Designing a minibinder for an HD/PDEase domain

How can a small helical protein cover a surface where oily side chains sit among charges and amides? Burying the hydrocarbon pays, but each polar group stripped of water needs a new partner. That is the problem at this mostly helical site on an HD/PDEase domain-containing protein from unclassified Armatimonadota.

Target sequence: MDNQRLTKAFRFALDAHEGDVRKGTAIPYFSHLMQVCGLVLEFGGTEDEAIGALLHDAAEDAGGESMLATIRAEFGEHVAQIVRQNSDSITASKGEKAPWRERKEHYLAGIATKSSSALLVSICDKIHNARSLNQDSRTLGESHWERFNASREDSLWYYNSLVHAFESRRDADPNLGPAIDLLRVEVGAMS

Starting binder, 65 residues: MRDFDDPVDAELLRRARTPMDSLQAFASILERRSARDGLAGILAVIRRSKREVRARHIRRILAER

This is the structural model for those sequences.
């Protein structure tokens, strides 16, 4: 692995998400991206997949098609495709989002057609999100749900649906097995 | 040997004022550790940064209560 491409991607993602925070917190969004990258690497992901993890929200959150073109020029077509496949809508404005449930149903439906590389990044993203929810529950109790648009019951529906949808890809993409297993464990621990 | 006892790395972290400053410091440390330790160095920095950022967030929430 040429670690220089990966460390360049760390700087790129840090700059692209400057000022961004995790919803309802003061935690820099870049912290999430680092953790997703770490999970991808721990599951034996490629350099392109690790870079894709760092950049997976940059086009959706920071620059649309122009950002995607920059990512393609700097990191190559495979990384750009991972980023595109992890984006719900590159052109959607923040104030024009569909209702929460509709967006999650769309995300779930898209799992069937994502590449193996894009799926590894997606699964690791959801592992980190589930871990964060589980950590917040242990630290803050039931009030940690107050930061989100969705109720606890809706979030549990979503995460259980994610496990089911990713599981349907296991036979076609056996490399995803360990990541799917870990997501199932984290979702099973959700209260 | 503990990687975060290096004087350059310690100074980068000491100068950080905000959670974002800490992540900028960790990105610089990551470049240094990647050159020294490769992938293992990168993973060590990622793991340490999670603990530091998370701890600051929890302290902020508790101070507000």
């Amino acid at each position: 692995m040429d670690n220089q491409r990966l460390t360049k991607a760390f700087r790129f993602a840090l700059d692209a998400h400057e000022g961004d925070v995790r919803k309802g917190t003061a935690i820099p969004y870049f912290s999430h991206l680092m953790q997703v990258c770490g999970l991808v690497l721990e599951f034996g992901g490629t350099e392109d997949e690790a870079i894709g993890a760092l950049l997976h929200d940059a086009a959706e959150d920071a620059g649309g098609e122009s950002m995607l073109a920059t990512i393609r020029a700097e990191f190559g077509e495979h990384v750009a495709q991972i980023v595109r496949q992890n984006s719900d809508s590159i052109t959607a404005s923040k104030g024009e989002k569909a209702p929460w449930r509709e967006r999650k149903e769309h995300y779930l439906a898209g799992i069937a057609t994502k590449s193996s590389s894009a799926l590894l990044v997606s699964i690791c993203d959801k592992i980190h999100n589930a871990r964060s929810l589980n950590q917040d529950s242990r630290t803050l109790g039931e009030s940690h749900w107050e930061r989100f648009n969705a109720s606890r019951e809706d979030s549990l529906w979503y995460y259980n649906s994610l496990v089911h949808a990713f599981e349907s890809r296991r036979d076609a993409d056996p490399n995803l097995g360990p990541a799917i297993d870990l997501l199932r464990v984290e979702v099973g621990a959700m209260s | 040997m503990r990687d975060f006892d290096d004087p350059v790395d310690a100074e980068l972290l000491r100068r950080a004022r905000t959670p974002m400053d800490s992540l900028q410091a960790f990105a610089s440390i990551l470049e240094r550790r990647s050159a020294r330790d490769g992938l293992a160095g990168i993973l060590a920095v990622i793991r340490r940064s999670k603990r530091e950022v998370r701890a600051r967030h929890i302290r902020r929430i508790l101070a507000e209560r």

The binder meets the target with its second and third helices. Every structure and outcome here is a computer prediction, and none is measured in an experiment.

Q: What does I61F do, near the end of binder helix 3?

A: It is predicted to be harmless but no help, so the starting design remains the running best. Both isoleucine and phenylalanine rest against target L140, and the larger ring finds no additional partner. Elsewhere, binder V53 loses touch with target I27.

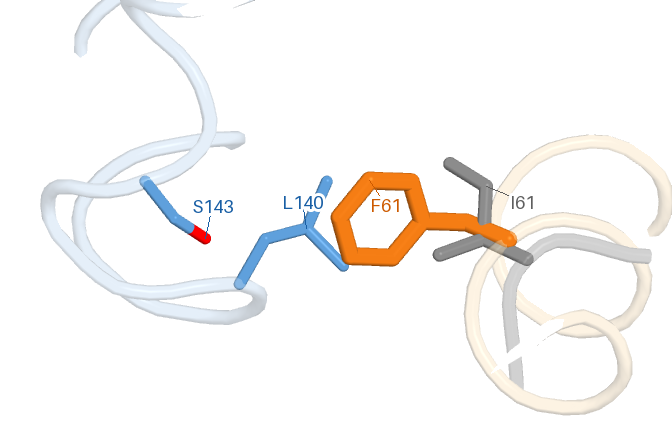
I61F is shown with target L140 and S143, with the old side chain in gray, the new one in orange and target residues in blue. Only one of the repeated predictions is pictured each time, with dashes for its possible hydrogen bonds; the text follows the consensus of the predictions, so the two can differ.

Q: How does R47I, earlier in helix 3, fare?

A: It ranks far lower and is dropped. Binder R47 forms a salt bridge with target E42, whereas the variant cannot be placed reliably on the target. A short, uncharged isoleucine probably leaves that carboxylate without a partner.

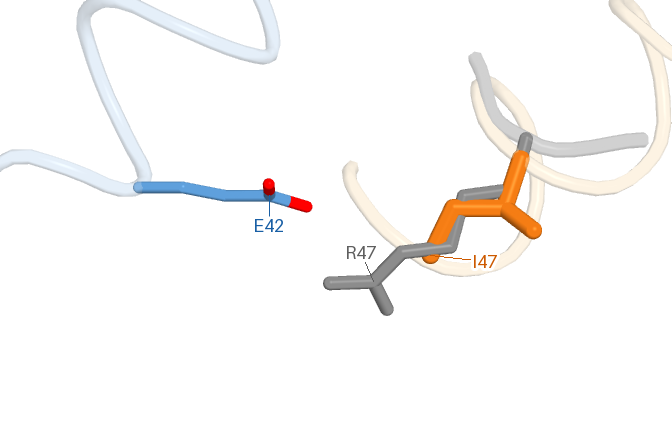
R47I is overlaid on the earlier design's pose, beside target E42.

Q: What comes of I46H/R54N, both in helix 3?

A: The pair is predicted to destabilize the complex greatly and is not kept. Binder I46 nestles among target F10, M34, Q35 and G38, while binder R54 lies against target Q135 and pairs with the charge of target D136. The variant has no dependable docked arrangement. Polar histidine may suit the greasy patch poorly, and asparagine cannot make a salt bridge, but the trial does not separate these costs.

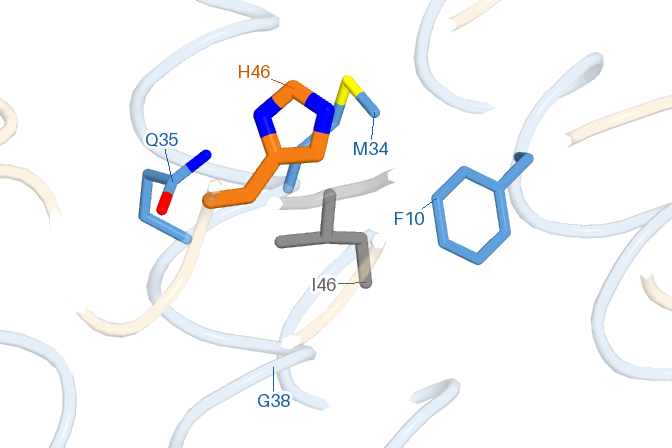
I46H is superimposed on the earlier pose, among target F10, M34, Q35 and G38.

Q: What is the effect of A27L in helix 2?

A: The predicted effect is positive, and this becomes the running best. Alanine only grazes target R11 and L14, while leucine settles against both and reaches target F10. It likely fills spare room beside two hydrophobic side chains and the hydrocarbon stem of the arginine. Target N3 also trades its contact with binder I42 for packing and a backbone hydrogen bond with binder S34.

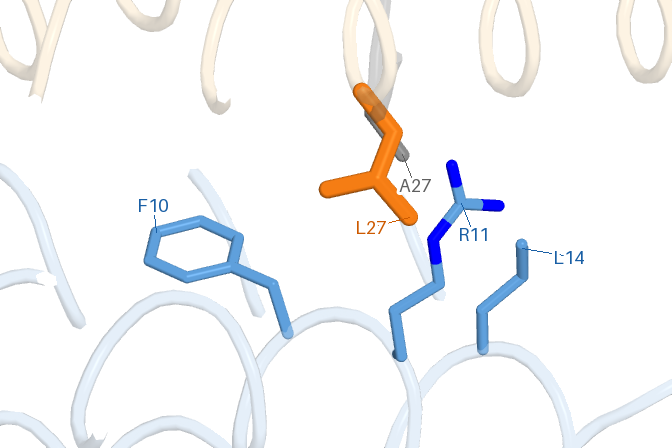
A27L appears with target F10, R11 and L14.

Q: What about L27Y/I42L, in helices 2 and 3?

A: This is computed to be highly unfavorable, so binder L27 and I42 stay. Tyrosine touches the same three target residues as the leucine it replaces, and binder L42 adds target L6 to the existing contact with target F10. Binder I46 loses target F10, and binder S34 stops packing against target N3 while changing how it hydrogen-bonds there. Crowding is possible, but these modest shifts do not explain so large a fall.

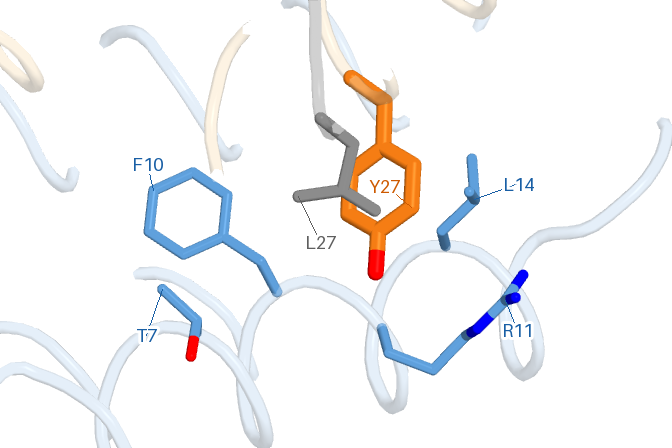
L27Y is drawn with target T7, F10, R11 and L14.

Q: How does helix 3 take R47K/R54L?

A: The design ranks much lower and is set aside. In the running best, binder R47 pairs with target E42, and binder R54 touches target Q135 and hydrogen-bonds to target T139. No trustworthy placement emerges for the variant. Lysine keeps the charge but lacks arginine's reach and forked tip, and leucine has no polar group, so either could be responsible.

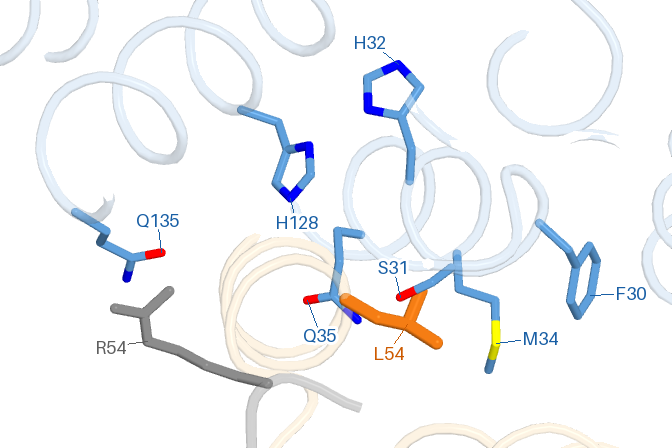
R54L is laid over the earlier pose, with target residues including S31, Q35, H128 and Q135.

Q: What happens with L23A/I42Y, in helices 2 and 3?

A: Together they are predicted to stabilize the complex, and both are carried forward. Binder L23 leans on target P28 and F30, whereas alanine just brushes target L14 and F30. At binder position 42, isoleucine touches only target F10. Tyrosine keeps that contact, adds target N3 and L6, and hydrogen-bonds to the target backbone at N3 and T7 and to the T7 side chain. Binder H57 also gains a hydrogen bond to target D136, though a few packing contacts disappear elsewhere. A ring tipped with a hydroxyl seems well matched to this mixed patch, but the credit belongs to the pair.

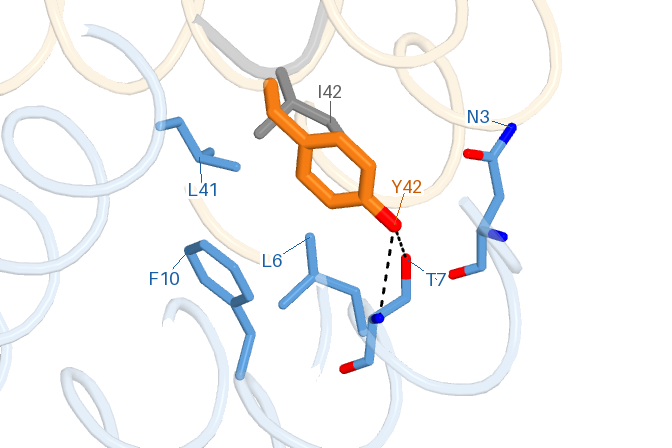
I42Y is shown among target N3, L6, T7, F10 and L41.

Q: Where does S49F/H57R, in helix 3, leave the design?

A: It is predicted to be very harmful, and the running best stands. Binder S49 scarcely meets target M34 and Q35, while binder H57 sits against target T25 and I27 and hydrogen-bonds to target D136. The variant's position is too uncertain to read contacts from. Phenylalanine may need more room than serine leaves, or arginine may fit poorly where a compact ring sits.

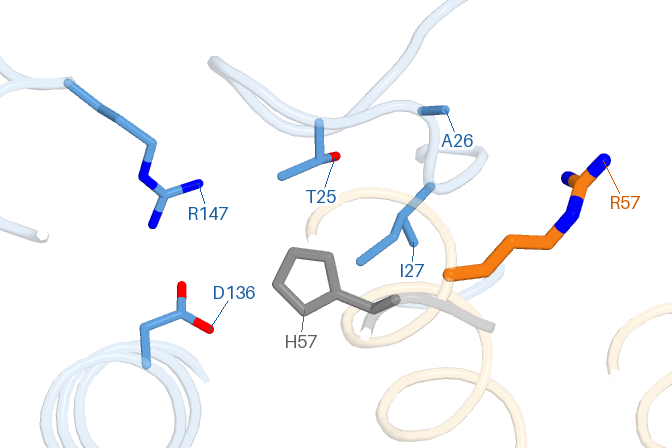
H57R is mapped onto the earlier pose, near target T25, A26, I27, D136 and R147.

Q: What follows from D21E/K50R, in helices 2 and 3?

A: The pair ranks higher and joins the running best. Neither acid at binder position 21 makes a lasting target contact. Both lysine and arginine at binder position 50 lie against target Q35, but lysine's close approach to the positive target R131 is not seen with arginine. Less repulsion may contribute, as may the restored contacts of binder M20 with target P28 and binder I46 with target F10. Neither substitution is tested alone.

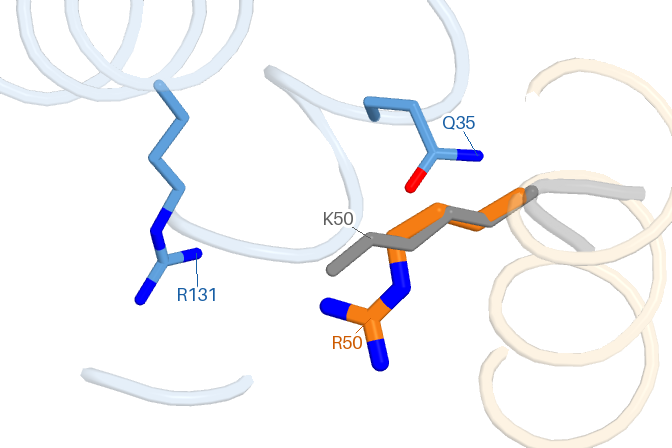
K50R appears beside target Q35 and R131.

Q: What does R54Q do in helix 3?

A: Its predicted effect is neutral, and it is not adopted. By now binder R54 only skims target Q135. Glutamine packs against that residue, and binder R65 picks up target L140. A positive charge at binder position 54 therefore seems dispensable in this design.

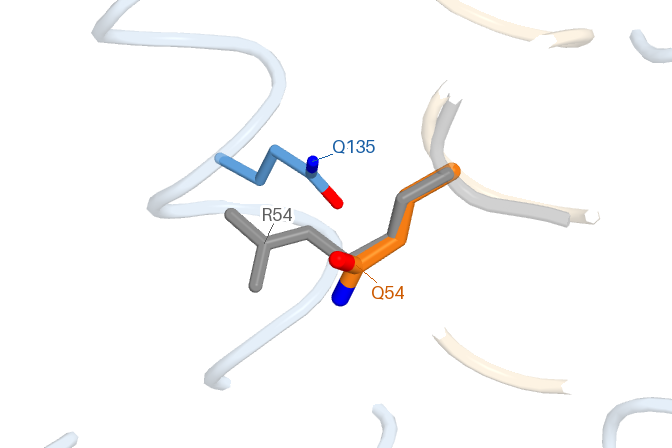
R54Q is drawn next to target Q135.

Q: How does M20D/L43F, in helices 2 and 3, compare?

A: It ranks about level with the running best, which is retained. Binder M20 rests on target P28, whereas aspartate hydrogen-bonds to the backbone of target G19 but comes near the negative target E18. Phenylalanine at binder position 43 keeps leucine's contact with target L41 and adds target E42, while binder L39 loses target L41. Gains and losses may roughly cancel.

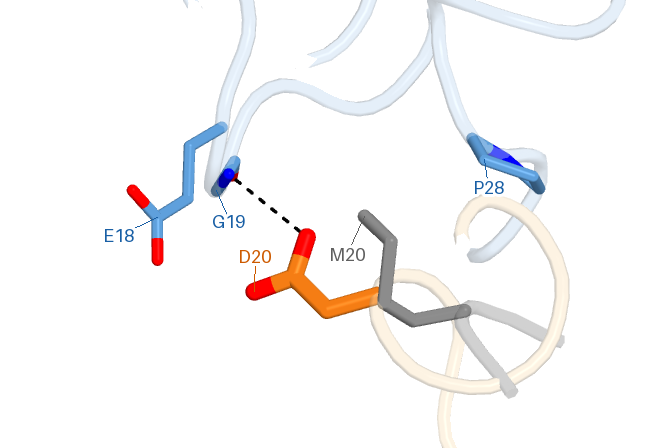
M20D is shown with target E18, G19 and P28.

Q: And L30Q, in helix 2?

A: It is computed to be strongly unfavorable, so leucine stays. Binder L30 lies against the ring of target F10, and with glutamine no convincing complex is modelled. An amide is probably costly to bury against that nonpolar surface.

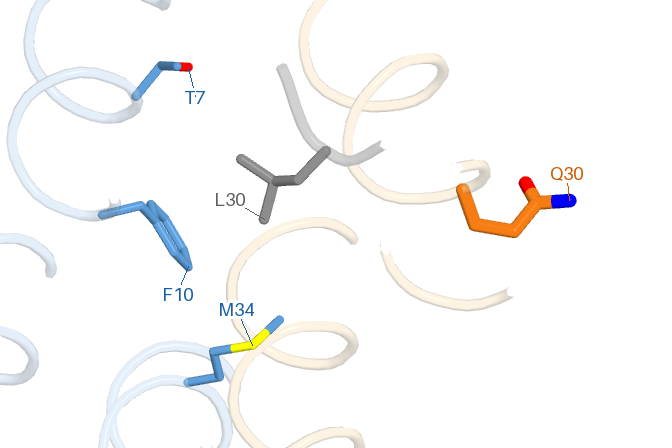
L30Q is overlaid on the earlier pose, with target T7, F10 and M34.

Q: What results from Q24M/Y42I, in helices 2 and 3?

A: The predicted effect is negative, and neither is kept. Methionine at binder position 24 touches target L14, as glutamine does. Isoleucine retains target L6 and F10 but gives up tyrosine's hydrogen bonds to target N3 and T7, and the bonds from binder S34 to target N3 and binder H57 to target D136 also vanish. This again suggests that the tyrosine matters, although a second substitution again accompanies it.

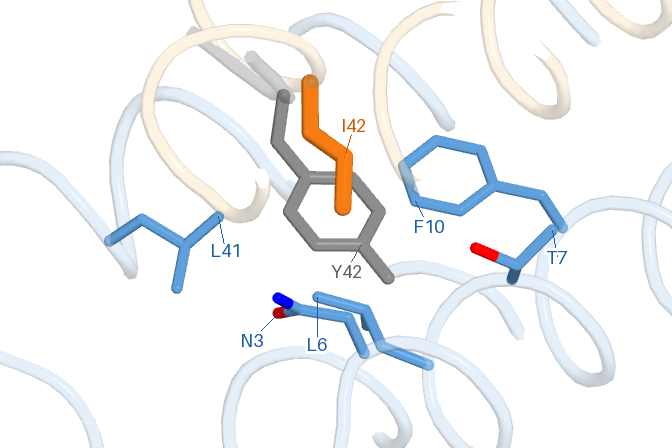
Y42I appears among target N3, L6, T7, F10 and L41.

Q: How does helix 2 respond to A23F?

A: The variant ranks far lower, and alanine remains. In the running best, binder A23 touches target P28. Phenylalanine adds target F30, S31 and M34, but binder M20 leaves target P28 and binder S34 loses its hydrogen bond to target T7. Earlier designs accommodate leucine here, so the larger, rigid ring may wedge the helix out of position despite its extra contacts.

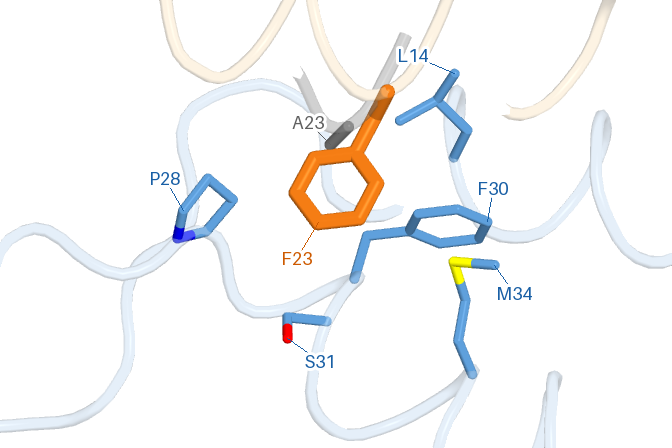
A23F is drawn with target L14, P28, F30, S31 and M34.

Q: What is the outcome of L27A/H57R, in helices 2 and 3?

A: The pair is predicted to destabilize the complex severely and is discarded. Binder L27 now covers target F10, R11, L14 and F30, and binder H57 links target T25 and I27 with target D136. The variant finds no reliable seat on the target. Undoing the helpful leucine plausibly costs packing, and arginine may add to the damage, but H57R is never tried alone.

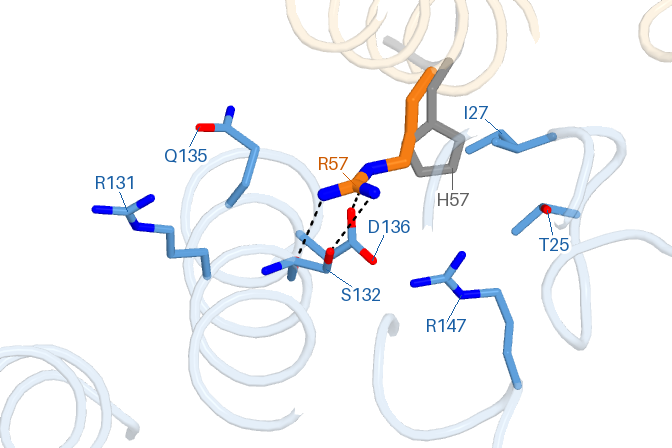
H57R is shown with target residues including T25, I27, R131, D136 and R147.

The best design overall carries D21E/L23A/A27L/I42Y/K50R. It ranks far higher than the start, and its interface is predicted with confidence.

Final sequence: MRDFDDPVDAELLRRARTPMESAQAFLSILERRSARDGLAGYLAVIRRSRREVRARHIRRILAER

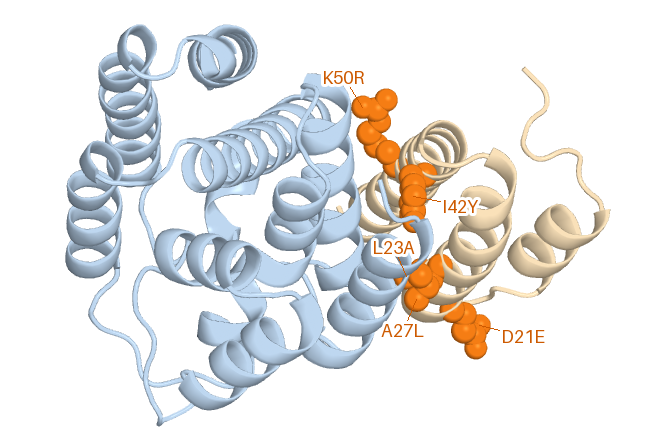
The whole final complex is shown with the target in pale blue, the binder in pale orange and the side chains that differ from the start as orange spheres.

The predictions favor a hydrophobic cluster around target F10, supplied by binder L27, L30, Y42 and I46, together with an arginine at binder position 47 to meet target E42. Single substitutions support leucine over alanine at binder position 27, leucine over glutamine at 30 and arginine over isoleucine at 47. Evidence from paired substitutions is less direct, but points to a hydrogen-bonding tyrosine at binder position 42, isoleucine at 46, arginine at 50 and histidine at 57. Binder position 54 tolerates glutamine, and 61 tolerates phenylalanine.

The predictions also favor keeping binder position 23 smaller than phenylalanine. They argue against putting a polar side chain in place of the aliphatic ones facing target F10, removing the charge opposite target E42, or adding an aromatic ring merely because it touches more of the target.